Engineer: How does a binder grip a surface where acidic side chains sit beside greasy ones, spread over helices, strands and loops? The target is an ArsR/SmtB family transcription factor from an unclassified Rufibacter, possibly just one domain of it.

Target: MDGSFARVANGLEMAGNAVRLKILFLLSEEQGLCVCDLSDILGVSVSAVSQHLRKMKDRSLIQSMKEGQTIYYSLSPEYGEVLRPFFQIVTESELAETV

Starting nanobody: QVQLQESGGGLVQAGGSLRLSCAASGSSISDKRVGWYRQAPGKQREFVAISGRRMRGYAGSVKGRFTISRDNAKNTVYLQMNSLEPEDTAVYYCNVYSGGERYWGQGTQVTVSA

In silico complex, binder last:
Amino acid sequence: MDGSFARVANGLEMAGNAVRLKILFLLSEEQGLCVCDLSDILGVSVSAVSQHLRKMKDRSLIQSMKEGQTIYYSLSPEYGEVLRPFFQIVTESELAETV
Amino acid sequence: QVQLQESGGGLVQAGGSLRLSCAASGSSISDKRVGWYRQAPGKQREFVAISGRRMRGYAGSVKGRFTISRDNAKNTVYLQMNSLEPEDTAVYYCNVYSGGERYWGQGTQVTVSA
Repeated sequence: MDGSFARVANGLEMAGNAVRLKILFLLSEEQGLCVCDLSDILGVSVSAVSQHLRKMKDRSLIQSMKEGQTIYYSLSPEYGEVLRPFFQIVTESELAETV
Repeated sequence: QVQLQESGGGLVQAGGSLRLSCAASGSSISDKRVGWYRQAPGKQREFVAISGRRMRGYAGSVKGRFTISRDNAKNTVYLQMNSLEPEDTAVYYCNVYSGGERYWGQGTQVTVSA
């Protein structure tokens, strides 16, 4: 009981920011995105995206992997299920309004 | 290694339409993220549209006017541009993310006259 509550609480805390929720949603939909991809799609500075990614990585919501000279991010598998109901609330119309 | 070739640019009057094509060779792009960007003379390149596996996104300045689509049989991605304005004048580039790298096309010129 406590492990599941802790995981959900961690996910909700991090997803309780609009920019982070958008990042998490994009990572749930795409195979690996770098800071530049996220910055372009969201219309948010590289610096701001990097800060959000650091917070979410420190809290284990996302993973990083290096391919060549570039770091790519993906959603940790355990958080995909936790956050899926909330992503479903955010419709494809929200995707069409990116930047 | 994938190679991209844009086409479909040209001169069009304001209010008109064009369809750009981004034809890929060397690898399939049907399951890959493809983006459209544009650059006007003396300005920074800007994001226009993106098509991922299950999502599409548009820059605010083109939303409602531009539509990205795919034809997997032709290994090609399209940008339908409607209600064109002089401010849409630019060289349009496509790119694809594949194997940890971005590959860019050579660009196609779009010119919208008043």

Analyst: It has to cover the hydrophobic groups without leaving buried charges unpartnered. All structures and binding effects here are predictions from modelled interfaces, not measurements. Numbering runs sequentially along each chain, without an antibody scheme. The starting nanobody, our first incumbent, has no reliable placement on the target.

Engineer: What happens with G52S and R56S in the nanobody's CDR2?

Analyst: The modelled interaction gets weaker. The loop trades a flexible glycine and a positive charge for small hydroxyl groups, but neither design docks convincingly, so contacts cannot say why.

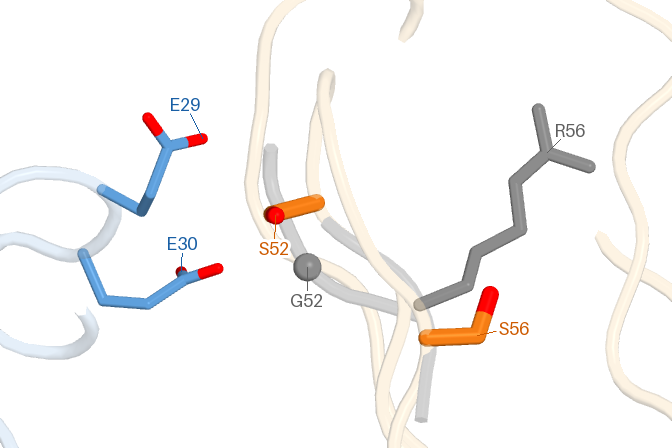
R56S and G52S near target E29 and E30, with old side chains in gray, new ones in orange and target residues in blue. Only one of the repeated predictions is pictured each time, with dashes for its possible hydrogen bonds; the text counts only contacts that most of the models share.

Engineer: And R33Y in CDR1 with R54W in CDR2?

Analyst: This variant is expected to be a weaker binder. Aromatic rings offer more packing surface than the arginines, yet no dependable pose emerges.

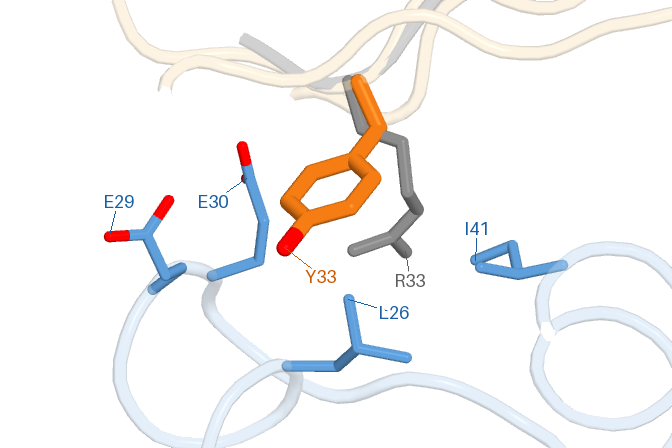
R33Y with target L26, E29, E30 and I41, the old binder overlaid on the new pose.

Engineer: What about R33Q with G52E?

Analyst: The modelled interface deteriorates. Both mutations make the nanobody more negative, which might suit an acidic surface poorly, though its placement remains uncertain.

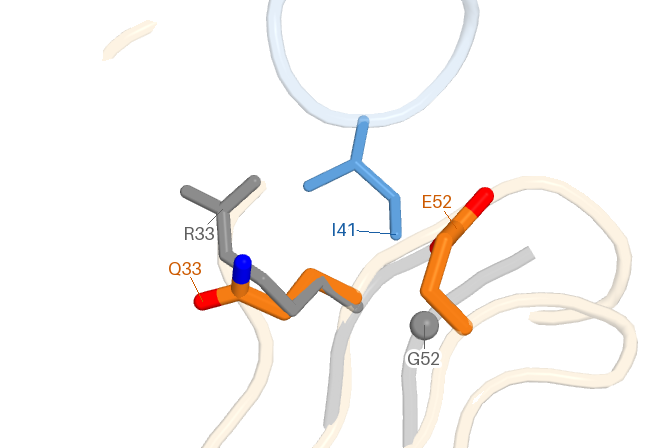
R33Q and G52E with target I41, the old binder overlaid on the new pose.

Engineer: Suppose R54Y is paired with Y97L in CDR3.

Analyst: That pair is predicted to bind more weakly. One loop loses a charge and the other an aromatic ring, with no trustworthy contacts to interpret.

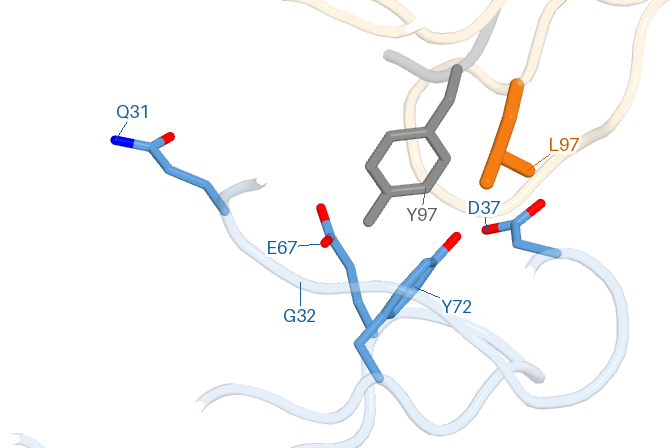
Y97L with target G32, D37, E67 and Y72.

Engineer: How do G52R and R54H fare?

Analyst: The modelled interaction weakens. In effect an arginine moves along CDR2, and the nanobody still finds no definite seat.

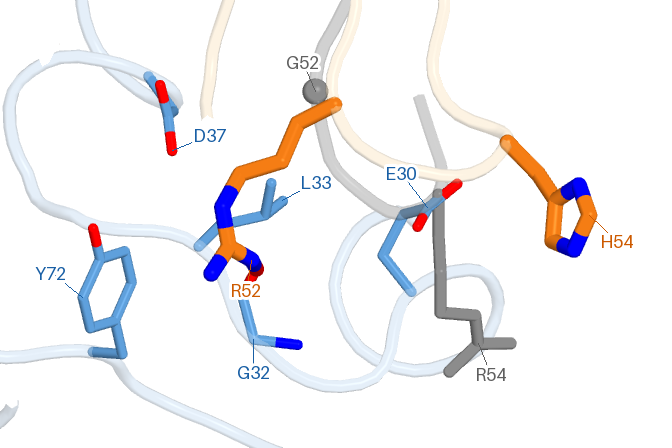
G52R and R54H with target E30, L33 and D37, the old binder overlaid on the new pose.

Engineer: And the consecutive CDR2 mutations M55I, R56T and G57V?

Analyst: The modelled interface is essentially unchanged. These beta-branched residues could stiffen the loop, but the pose stays unresolved, and the starting design remains the incumbent.

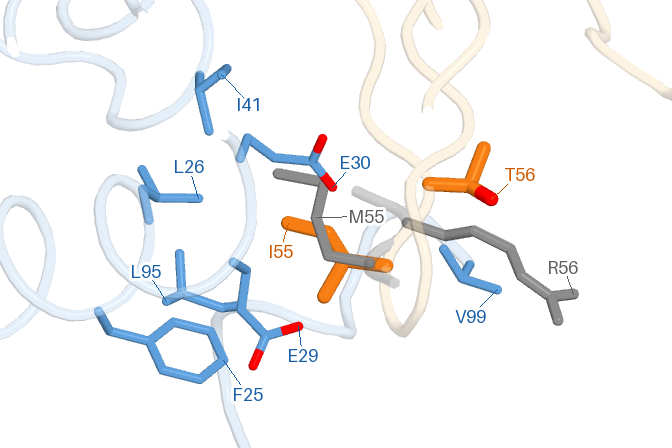
M55I and R56T with target L26, E29, E30 and I41.

Engineer: What do R53S in CDR2 and Y97Q in CDR3 do?

Analyst: The modelled interaction gets much stronger, and this variant becomes the incumbent. A credible pose now appears, in which binder S53 makes a backbone hydrogen bond with target E30, and binder Q97 hydrogen-bonds to target D37. A smaller residue may let CDR2 approach the target's loop, while glutamine's amide is a natural donor to a carboxylate. The mutations arrive together, so neither can take the credit alone.

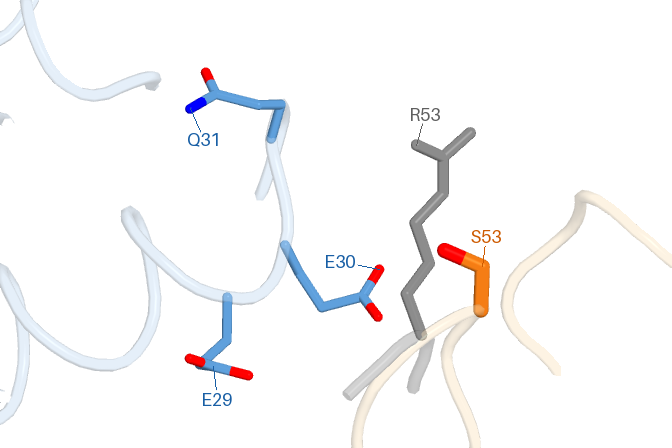
R53S with target E29, E30 and Q31.

Engineer: From there, what about R54K with G100D in CDR3?

Analyst: Predicted binding is far weaker. In the incumbent, binder R54 and G100 make backbone hydrogen bonds with target E30 and T70 respectively, whereas the variant has no reliable pose. Such bonds depend on loop shape, and glycine can adopt conformations that aspartate finds harder.

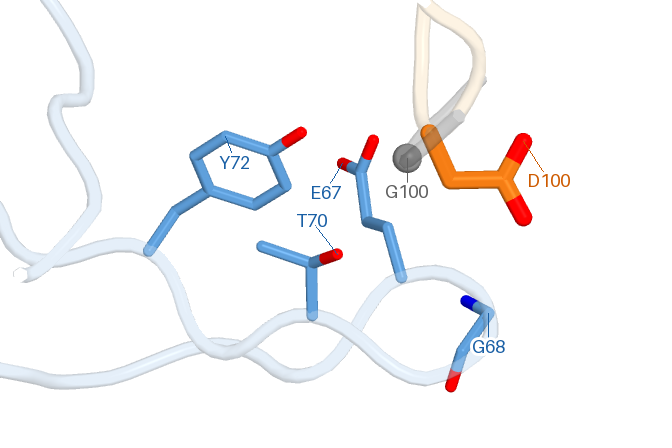
G100D with target E67, G68, T70 and Y72.

Engineer: And Y58F in CDR2 with the uncharged G100N?

Analyst: The modelled interface deteriorates sharply, and the docking becomes uncertain. Binder Y58 has no persistent contact in the incumbent, so suspicion falls on G100 and its bond to target T70. If so, the trouble there goes beyond charge.

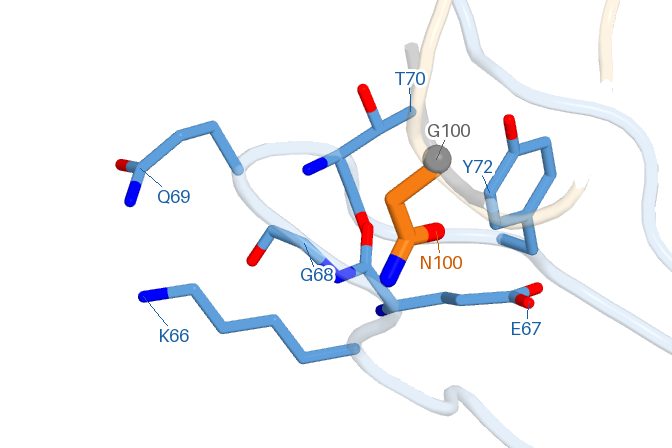
G100N with target E67, G68, T70 and Y72, the variant overlaid on the earlier pose.

Engineer: What if CDR3 takes Q97Y, G99K and G100N together?

Analyst: A much weaker binder is expected, with no settled pose. The mutations remove the amide that bonds to target D37, add a long lysine where binder G99 only grazes target E67 and G68, and replace G100 again. Any of them could be responsible.

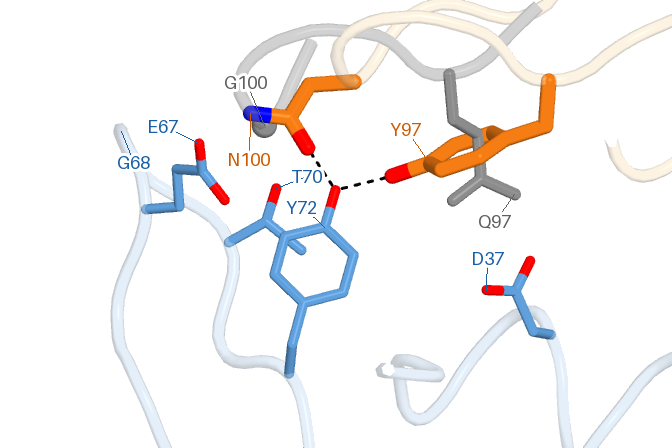
G100N and Q97Y with target D37, E67, T70 and Y72.

Engineer: How about S53R, Y58E and Q97F?

Analyst: The modelled interaction becomes far weaker, and the placement is lost. Arginine restores bulk where binder S53 meets target E30, and phenylalanine cannot replace Q97's hydrogen bond to target D37. Position 58 has no steady contact to lose, though it gains a charge.

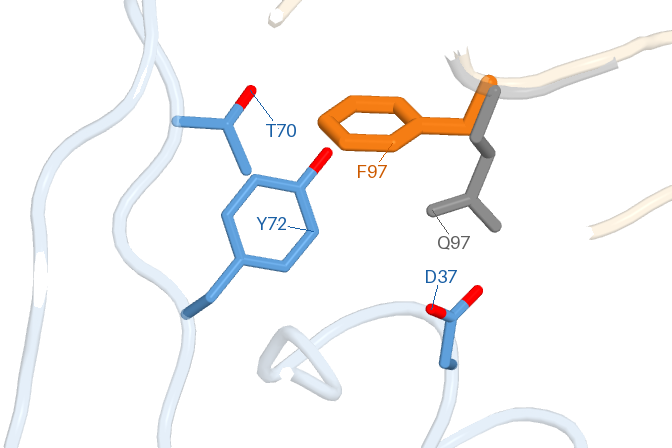
Q97F with target D37, T70 and Y72, the variant overlaid on the earlier pose.

Engineer: What comes of R33D with R56K?

Analyst: This variant is predicted to bind much more weakly and cannot be placed reliably. In the incumbent, binder R33 forms salt bridges with target E30 and D37, hydrogen-bonds to the G32 backbone and rests against L33. Aspartate would plausibly be repelled by those acids. Binder R56 also pairs with the target's E97, a bridge that lysine may not reproduce.

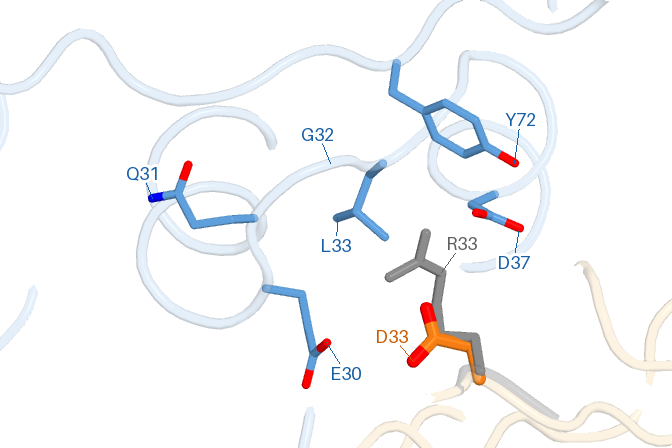
R33D with target E30, G32, L33 and D37, the variant overlaid on the earlier pose.

Engineer: And replacing glycines with G52N, G99A and G100D?

Analyst: The modelled interface deteriorates greatly, leaving no clear pose. In the incumbent, binder G52 just brushes target E30, G99 skims E67 and G68, and G100 bonds to T70. Their value may lie in flexibility and close approach more than in direct contact.

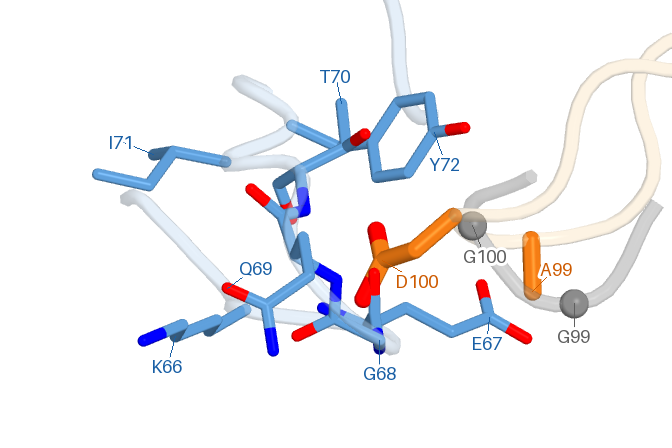
G100D and G99A with target E67, G68, T70 and Y72, the variant overlaid on the earlier pose.

Engineer: What about G100E and R102K, both in CDR3?

Analyst: Expected binding is far weaker, with the pose in doubt. Binder R102 forms a salt bridge with target D37 in the incumbent, and lysine keeps the charge but lacks the forked guanidinium. The loss of G100, next to target T70, could equally explain the result.

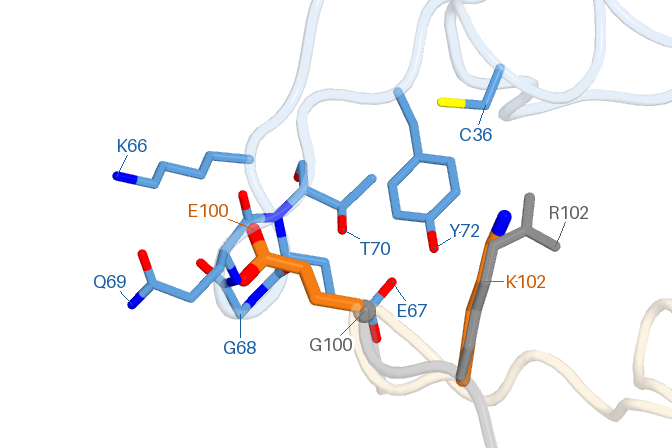
G100E and R102K with target C36, E67, T70 and Y72, the variant overlaid on the earlier pose.

Engineer: And R56T with Q97Y?

Analyst: The modelled interaction gets much weaker, and no firm placement survives. Threonine cannot form R56's salt bridge with target E97. Tyrosine can donate a hydrogen bond, but its rigid ring probably cannot present it to target D37 as glutamine does.

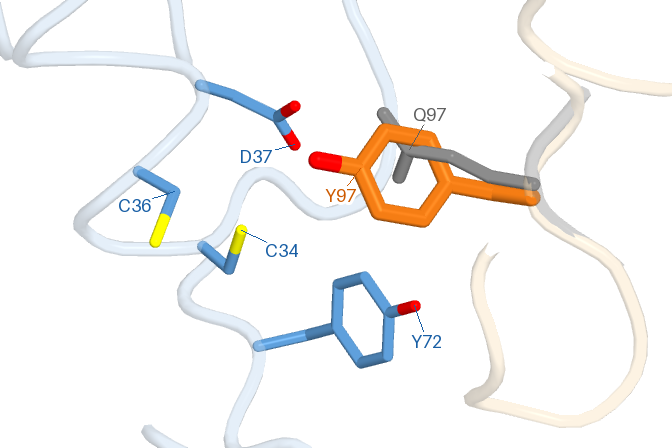
Q97Y with target C34, C36, D37 and Y72.

Engineer: How does CDR3 take Q97I and E101T?

Analyst: The variant is expected to be a far weaker binder and lacks a dependable pose. Binder E101 only lightly meets target Q69 in the incumbent, so the likelier cause is isoleucine, which offers target D37 no polar partner.

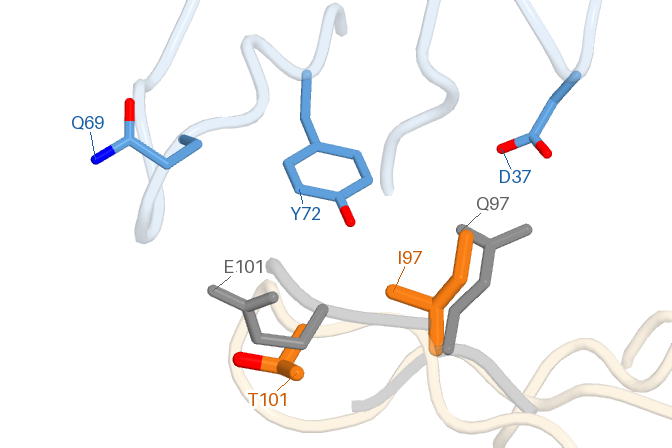
Q97I and E101T with target D37, Q69 and Y72.

Engineer: What happens with S28D in CDR1 and M55I in CDR2?

Analyst: The modelled interface improves, making this the incumbent. Binder position 28 has no lasting contact either way. Where M55 lies against target E29, E30 and I41, I55 lies against L26, E29 and E30, keeping the backbone hydrogen bond with E30. Binder R54 gains a salt bridge with target E29, while framework F47 loses its packing on I41. The branched isoleucine may seat the loop better, though its effect is not isolated.

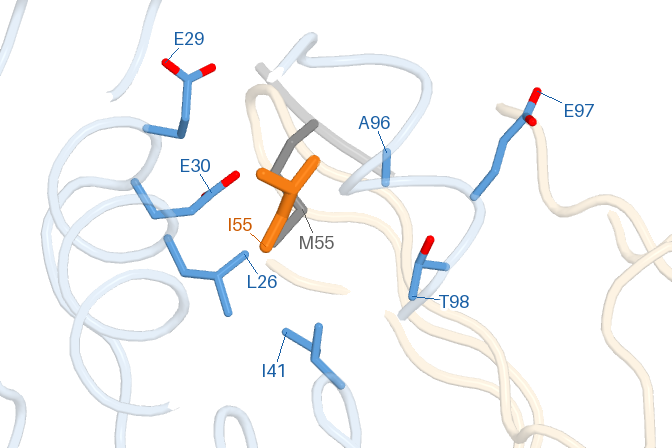
M55I with target L26, E29, E30 and I41.

Engineer: On that background, what about R33N, G57E and Y58V?

Analyst: This variant is predicted to bind more tightly and takes over as the incumbent. Binder N33 keeps the hydrogen bond to the target's G32 backbone but gives up arginine's salt bridges and packing. G57's marginal contacts with target I41 and A96 give way to E57, which forms a salt bridge with K22 and lays its stem against L26 and I41. V58 loses tyrosine's faint contact with target A96.

Binder F47 also regains target I41, I50 packs against D37, and I55 reaches L33. The new charge pair and added packing may outweigh the lost bridges, but the mutations' shares cannot be separated.

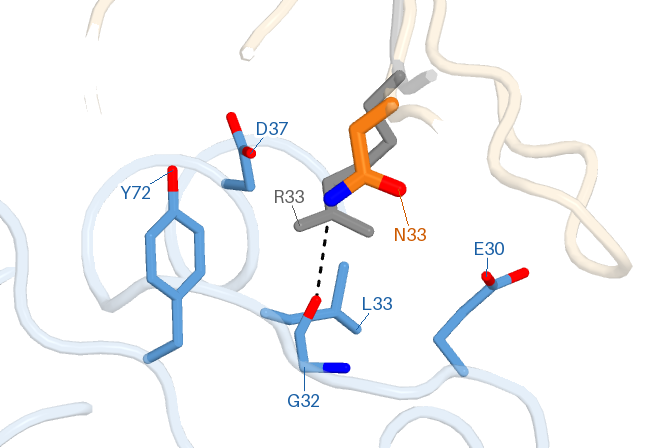
R33N with target E30, G32, L33 and D37.

Engineer: And G52S, I55T and Q97Y?

Analyst: The modelled interaction weakens drastically, and the pose becomes unreliable. Serine adds a side chain where G52 grazes target E30. Threonine puts a hydroxyl where I55 covers target L26 and L33, and tyrosine replaces a glutamine that now hydrogen-bonds to both target D37 and Y72. Each is a plausible cost.

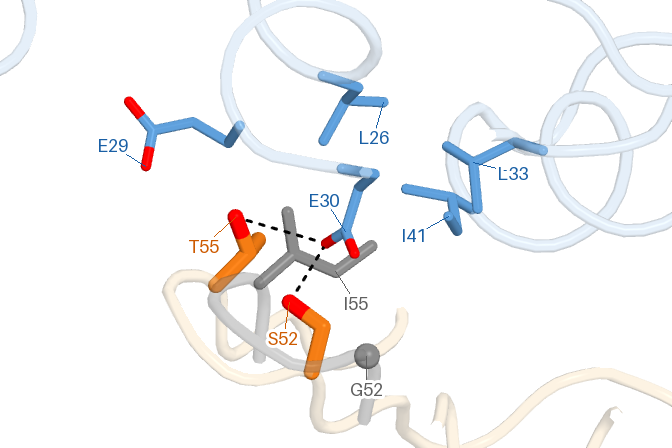
I55T and G52S with target L26, E29, E30, L33 and I41.

Engineer: Which design comes out best overall?

Analyst: The one carrying S28D, R33N, R53S, M55I, G57E, Y58V and Y97Q. It has a confidently modelled interface and is predicted to bind far more tightly than the start.

Final nanobody: QVQLQESGGGLVQAGGSLRLSCAASGSDISDKNVGWYRQAPGKQREFVAISGSRIREVAGSVKGRFTISRDNAKNTVYLQMNSLEPEDTAVYYCNVQSGGERYWGQGTQVTVSA

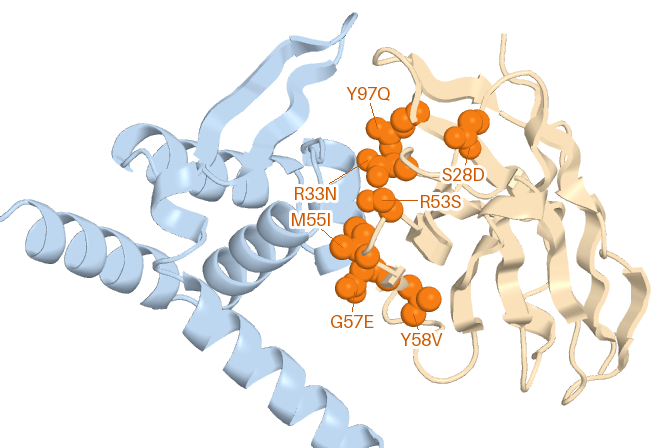
The whole final complex, with the target in pale blue, the binder in pale orange and side chains that differ from the start as orange spheres.

Engineer: So what does this target want from a binder?

Analyst: The predictions favor polar partners for its acids and hydrophobic cover beside them. Binder positions 53 to 55 make backbone hydrogen bonds with target E30, with a small serine at 53 and R54 pairing with target E29. Binder Q97 and R102 serve target D37, and Q97 also reaches Y72. Binder I55, I50 and F47 cover the patch formed by target L26, L33 and I41. An acid suits binder position 57, facing target K22, while a neutral amide suffices at 33 to meet the target's G32 backbone.

The predictions also favor keeping glycine at binder position 100, against target T70, and probably at 52. They argue against aromatic or aliphatic residues at 97, an acid at 33 and bulk at 53. Every variant combines mutations, so these preferences are inferences, best supported by the repeated losses at 97 and 100.